Side-chain swaps in a nanobody against an Aspergillus DUF7770 protein

The target is a DUF7770 domain-containing protein from Aspergillus, possibly just one domain of it. Its site spans helices and loops, mixing charged and hydrophobic side chains.

Target sequence: MTPSYIVPATVDPGGSKGILIVSHVDDTRLGMATKIVRLDVRGGLKVRDFTNTIVREKRHLYEFDEPGQGCRFWVHHQIGLFWDKGLVVDGGQVEEARRALLVMYPEMVEYRLVVGGYYS

Starting nanobody (VHH): QVQLVESGGGLVQAGGSLRLSCAASGFTSSTYDAGWYRQAPGKEREFVAAITWSGSNTYYADSVKGRFTISRDNAKNTVYLQMNSLKPEDTAVYYCAVVVLSRYDPTTLENYWGQGTQVTVSS

Structure prediction before any mutation:
């Protein structure tokens, strides 16, 4: 999920509607990440099972604030959805992933989430 | 209720080693990230090391890199700090801290701190 920067928000003045993009990236790009948390999934799932769940729950209808903030909250919220729908299977990994979105490393100081908004 | 108890502090000569332990209790169903912090007299508390629940990520302050090692044993709910090649400037009260997701609001954190253990490094 990324800000469009050109499609005006419906609710938040100065914000923008988000665009859900699904793409494949090589594992070599993951080596540049500062944090990696793995989420074990139920066997036999495809990428479309995750995207269909997001769309069915209208989680793709999301707006960012004016600076384009709100991505961490959106990711945190969908991890919860994937757990609630049984797409991810390890509750400890879910907690670790959601915590990683709230923590500024290395000092482990809380990162206050900027909450966007879902629109209808 | 989460409680943290540090142990393993003491007096040691420069170049020596100590191993600190932090025993966590009161957890029922939560995972936690953990860290060590220290405070010397008249100074602000400073970050020393941190470790994630899975142990997949560890972090160190530049002043302790290569000398200190953080580790954990989740079966014992215990976090360790192995301190090697100790220097007089490592003298401080060492605090264990943990960070969990709030049970009431998973978009916020709860922090818990131990009482501290004194480490004194003599020249």
């Amino acid at each position: 999920m990324t800000p469009s920067y050109i499609v005006p928000a419906t609710v938040d003045p100065g914000g923008s509607k988000g665009i859900l993009i699904v793409s494949h990236v090589d594992d070599t790009r993951l080596g540049m990440a500062t944090k990696i948390v793995r989420l074990d999934v139920r066997g036999g799932l495809k990428v479309r099972d995750f995207t269909n769940t997001i769309v069915r729950e209208k989680r793709h209808l999301y707006e960012f604030d004016e600076p384009g903030q709100g991505c961490r909250f959106w990711v945190h919220h969908q991890i919860g959805l994937f757990w609630d729908k049984g797409l991810v299977v390890d509750g400890g990994q879910v907690e670790e992933a959601r915590r990683a979105l709230l923590v500024m490393y290395p000092e482990m100081v809380e990162y206050r989430l900027v909450v966007g908004g879902y629109y209808s | 209720q989460v409680q943290l108890v540090e142990s393993g502090g003491g007096l040691v000569q420069a170049g020596g080693s100590l191993r600190l332990s932090c025993a966590a209790s009161g957890f029922t169903s939560s995972t936690y990230d953990a860290g060590w912090y220290r405070q010397a007299p008249g100074k602000e508390r400073e970050f020393v090391a941190a470790i994630t629940w899975s142990g997949s990520n560890t972090y160190y302050a530049d002043s302790v890199k290569g000398r200190f090692t953080i580790s954990r044993d989740n079966a014992k709910n215990t976090v360790y700090l192995q301190m090697n090649s100790l220097k007089p400037e490592d003298t401080a009260v060492y605090y264990c801290a943990v960070v969990v997701l709030s049970r009431y609001d998973p978009t916020t954190l709860e922090n818990y701190w131990g009482q501290g253990t004194q480490v004194t490094v003599s020249s």

Every structure and binding effect described here is computed rather than measured. Numbering is sequential along each chain. Each trial alters the working design, the best so far, and is compared with it.

Trial 1. What do D33R, W53P and Y59L do to the starting binder?

Prediction: Computed binding goes down sharply. Binder Asp33 had formed a salt bridge with target Arg99 and a hydrogen bond with target Tyr105, while binder Tyr59 lay against target Tyr105 and Pro106. Binder Trp53 made little contact. The variant has no reliable pose, so repulsion between the two arginines is only one possible cause.

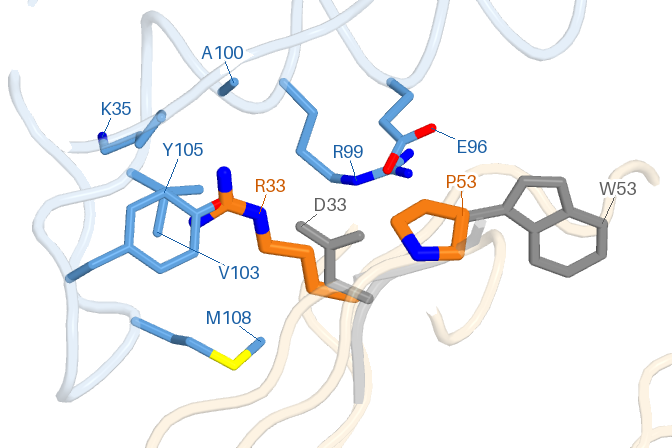
D33R and W53P overlaid on the earlier pose near target Arg99 and Tyr105, with old side chains gray, new ones orange and target residues blue. Throughout, dashed lines are the polar contacts of just the one model drawn; a bond that most other predictions lack is treated as absent in the text.

Trial 2. How does D33Y in CDR1 fare with S54K in CDR2?

Prediction: The pair sends computed binding down. No dependable pose emerges, but tyrosine cannot reproduce binder Asp33's salt bridge. Lysine might suit the charge of target Glu96, yet be too long to keep binder Ser54's hydrogen bonds to it.

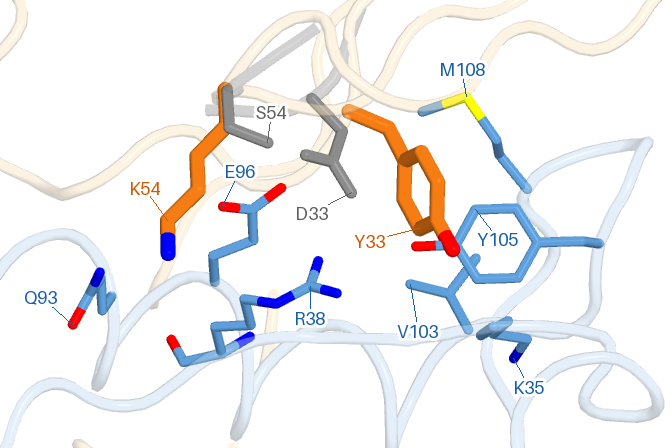
D33Y and S54K overlaid on the earlier pose near target Glu96 and Tyr105.

Trial 3. What follows from T108W and L109K in CDR3?

Prediction: Computed binding goes far down. Binder Thr108 only grazed the target, whereas binder Leu109 nestled against target Leu102, Val103 and Glu110. A charge in that largely hydrophobic spot is plausibly costly, though the pose is uncertain and tryptophan may contribute.

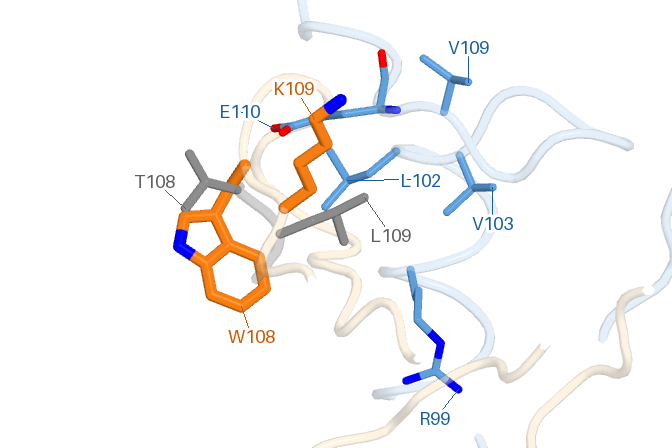
T108W and L109K overlaid on the earlier pose near target Leu102, Val103 and Glu110.

Trial 4. What if CDR3 takes two glutamates, V99E and L109E?

Prediction: Down goes computed binding, by a wide margin. Binder Val99 had rested on target Met108, so both swaps replace hydrophobic contacts with charges. Stripping water from those charges could explain the loss, but there is no trustworthy pose to check.

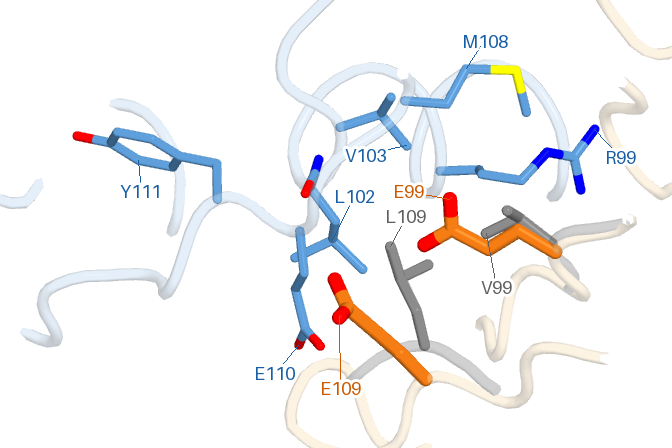
V99E and L109E overlaid on the earlier pose near target Leu102 and Met108.

Trial 5. How do A34T, N57D and P106I act together?

Prediction: Computed binding holds about level, and the swaps are not kept. Binder Ile106 preserves proline's packing against target His76 and Arg98 and its backbone hydrogen bond to His76. Binder position 34 stays marginal, while binder Leu109 gains a backbone hydrogen bond to target Glu110. Replacing a peripheral asparagine, binder Asp57 pairs with target Lys35 but approaches target Glu96, so attraction and repulsion may cancel.

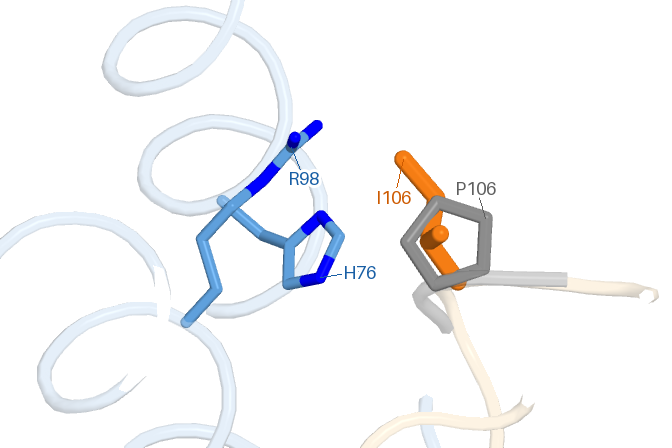
P106I beside target His76 and Arg98.

Trial 6. What comes of Y59E with P106Q?

Prediction: Computed binding goes down steeply. The binder gives up the aromatic ring that met target Tyr105 and Pro106, and its own Pro106 becomes polar. Lost hydrophobic packing is a reasonable inference, although the variant cannot be placed with confidence.

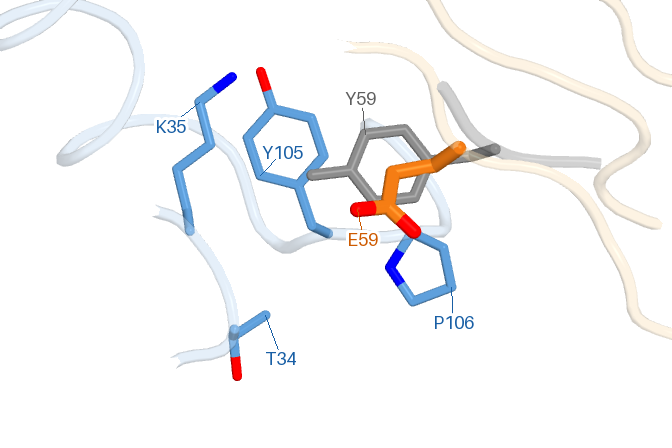
Y59E beside target Tyr105 and Pro106.

Trial 7. What about P106V and L109F?

Prediction: These swaps take computed binding far down, leaving no credible pose. Since binder position 106 accepted isoleucine in trial 5, suspicion falls more on phenylalanine, which may crowd target Leu102 and Val103. Neither swap is tested alone.

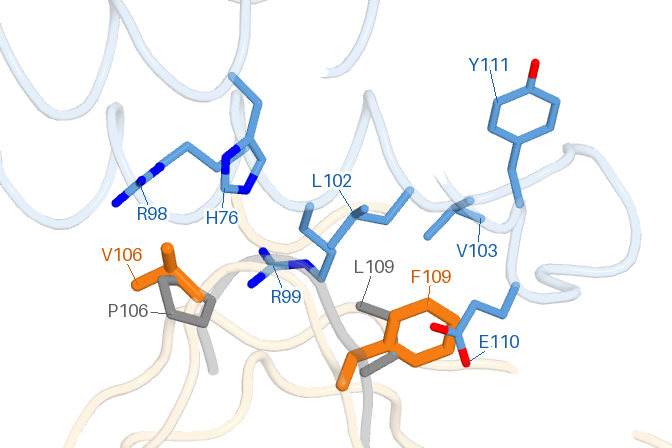
P106V and L109F overlaid on the earlier pose near target His76, Leu102 and Val103.

Trial 8. How does the binder respond to V100Q and T108R?

Prediction: Computed binding goes up, and both swaps enter the working design. Where threonine hardly reached the target, binder Arg108 lies along target Glu110 and Arg112. Its salt bridge to Glu110 may outweigh the nearby positive charge of Arg112. Binder position 100 still only brushes target Arg99. Elsewhere, binder Ser56 and Asn57 gain hydrogen bonds to the backbone of target Ile36, which may also help.

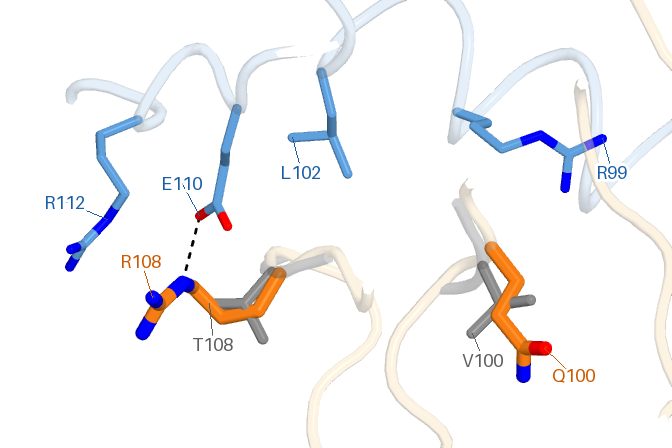
V100Q and T108R beside target Arg99, Glu110 and Arg112.

Trial 9. What happens with T107I and R108N?

Prediction: Computed binding goes down. Binder position 107 trades contact with target Leu113 for target Phe73. Binder Asn108, short and neutral, loses arginine's packing and its salt bridge to target Glu110, a likely part of the cost.

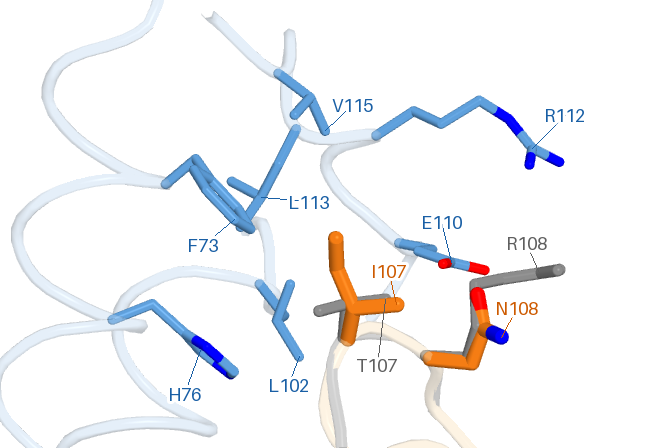
T107I and R108N beside target Phe73, Glu110 and Leu113.

Trial 10. Where do S102N, Y104E and N111F lead?

Prediction: Up goes computed binding, and all three are carried forward. Binder positions 102 and 104 make no lasting target contact before or after. Binder Phe111 packs against target Met108 and Val109, where asparagine only skimmed Met108, although binder Val99 loses contact with target Val103. Added hydrophobic burial is the most visible explanation, but the swaps are not separated.

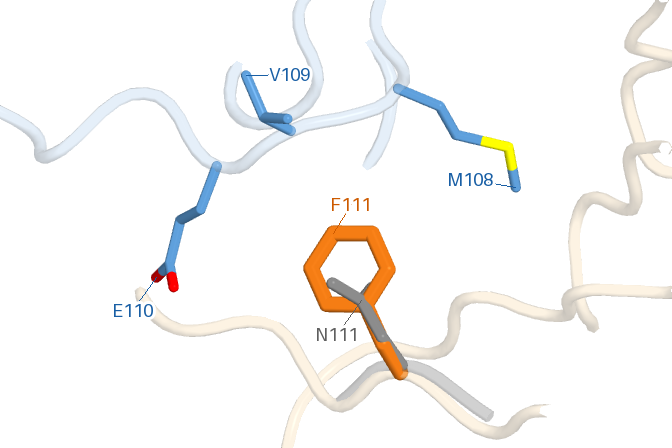
N111F beside target Met108, Val109 and Glu110.

Trial 11. What is the effect of W53Y, V99A and R108K?

Prediction: Computed binding goes down heavily. Binder Tyr53 gains contact with target Gly92, but binder Ala99 lacks valine's packing against target Met108. Binder Lys108 keeps the positive charge yet loses the salt bridge to target Glu110, suggesting that arginine's reach and shape matter. Binder Thr52 also loses its hydrogen bond to target Glu96.

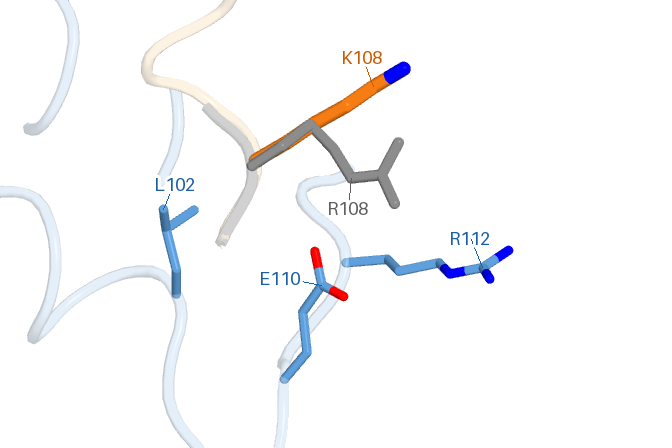
R108K beside target Leu102, Glu110 and Arg112.

Trial 12. What do S29G and Q100A change?

Prediction: Computed binding goes up, so the working design takes both. Before and after, binder positions 29 and 100 merely graze target Glu95 and Arg99, respectively. Binder Ala50 gains contact with target Met108, while binder Thr31 loses contact with target Gly92. These shifts do not clearly explain the gain.

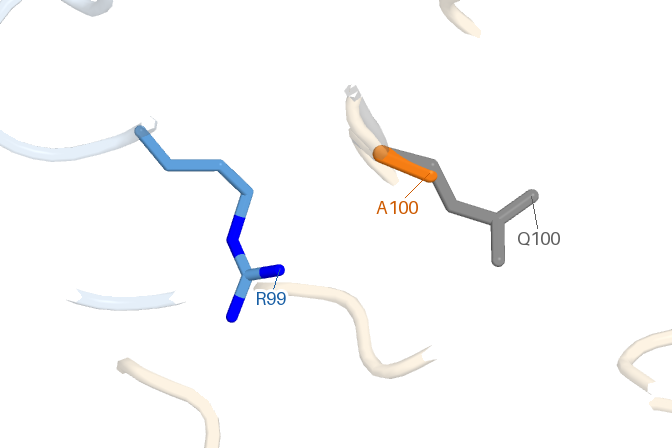
Q100A beside target Arg99.

Trial 13. How do T31V and L109I fare?

Prediction: They drive computed binding far down. Binder Ile109 retains leucine's contacts. Binder Val31 keeps the backbone hydrogen bonds to target Glu95 and Arg99 and adds packing, but lacks the hydroxyl that bonded to both. Binder Thr52 and Ser56 also lose hydrogen bonds to target Glu96, so a weakened polar network seems the likelier cause.

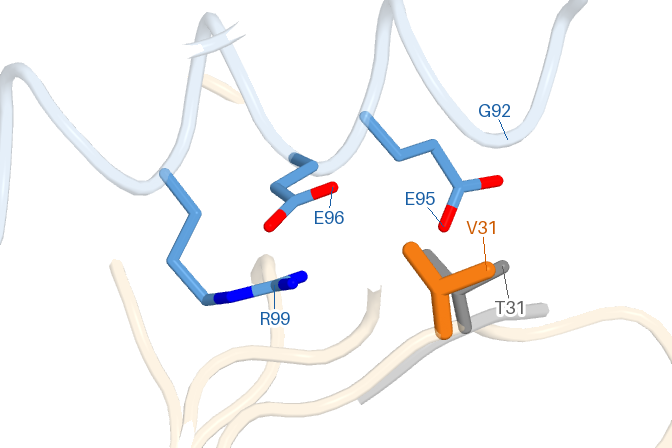
T31V beside target Glu95 and Arg99.

Trial 14. What if T31V comes with S30M?

Prediction: Again computed binding goes down sharply, this time without a reliable pose. Binder Ser30 scarcely met target Glu95. The missing hydroxyl of binder Thr31 is common to this trial and the previous one, though methionine may add its own cost.

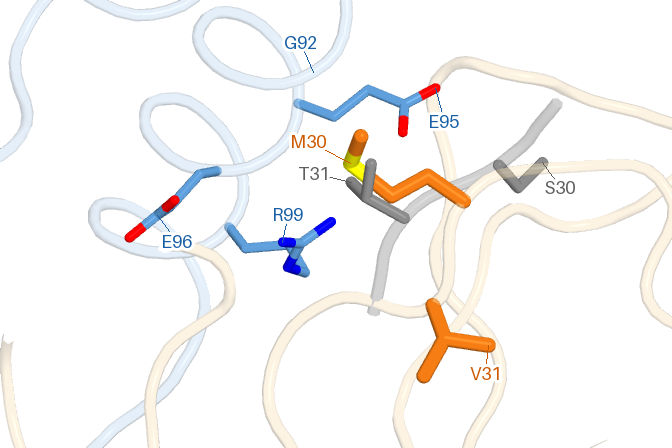
S30M and T31V overlaid on the earlier pose near target Glu95 and Arg99.

Trial 15. What results from D33Y, L101R and R108N?

Prediction: Computed binding goes a long way down. The swaps remove the salt-bridge partners of target Arg99 and Glu110. Binder Leu101 had leaned on target Glu95, Arg98 and Arg99, where another arginine could be repelled. With the pose unresolved, these remain inferences.

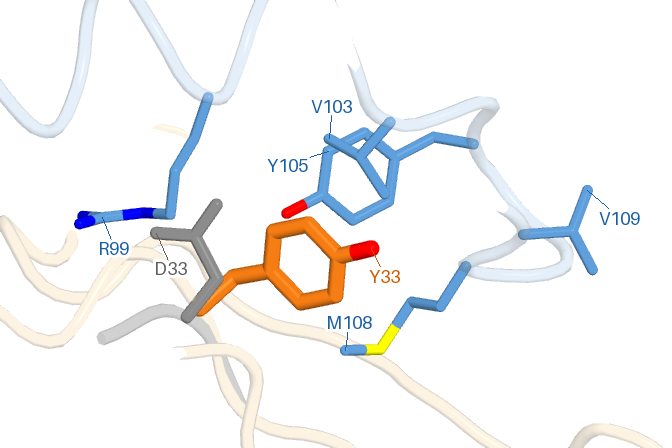
D33Y overlaid on the earlier pose near target Arg99 and Tyr105.

Trial 16. What do T31K, S54R and L109I do together?

Prediction: They push computed binding down steeply. Binder Arg54 exchanges serine's hydrogen bonds for salt bridges with target Asp90 and Glu96. However, binder Lys31 lacks threonine's side-chain hydrogen bonds, binder Ile109 loses its backbone bond to target Glu110, and binder Thr52 and Ser56 lose their bonds to target Glu96. The new charge pairs apparently cannot compensate.

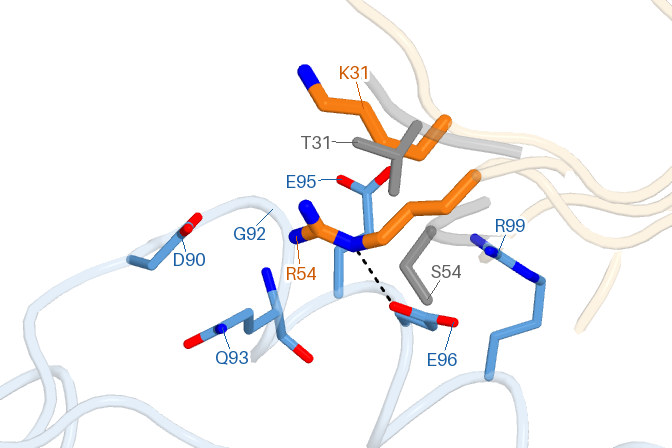
T31K and S54R beside target Asp90, Glu95 and Glu96.

The best design overall comes from trial 12 and carries S29G, V100A, S102N, Y104E, T108R and N111F. Its computed binding is far above the start's, and its predicted interface is moderately confident.

Final sequence: QVQLVESGGGLVQAGGSLRLSCAASGFTGSTYDAGWYRQAPGKEREFVAAITWSGSNTYYADSVKGRFTISRDNAKNTVYLQMNSLKPEDTAVYYCAVVALNREDPTRLEFYWGQGTQVTVSS

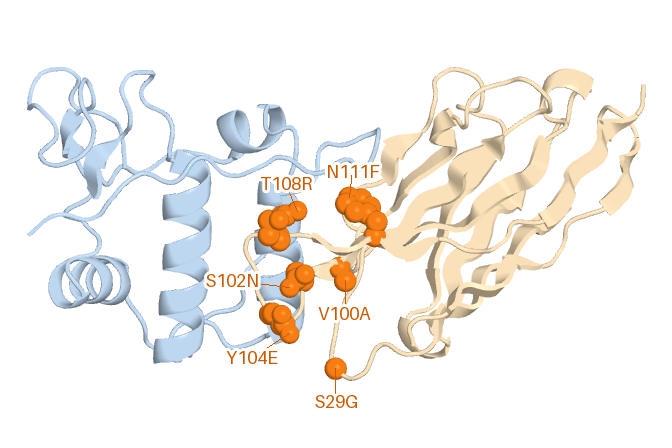
The final complex, with the target pale blue, the binder pale orange and side chains that differ from the start as orange spheres.

Against target Glu95, Glu96 and Arg99, the predictions favor short polar binder side chains: Thr31, Asp33, Thr52, Ser54 and Ser56. Along the target stretch from Leu102 to Val109, they favor hydrophobic and aromatic ones: binder Phe47, Tyr59, Val99, Leu109 and Phe111. They also favor nonpolar binder residues at 101 and 106 beside target Arg98, and binder Arg108 reaching target Glu110.

Because swaps always came in groups, individual roles remain inferred. Still, the predictions argue against charges at binder positions 59, 99, 101 and 109, against long basic side chains at 31, 33 and 54, and against assuming that a similar residue can stand in for binder Thr31 or Arg108.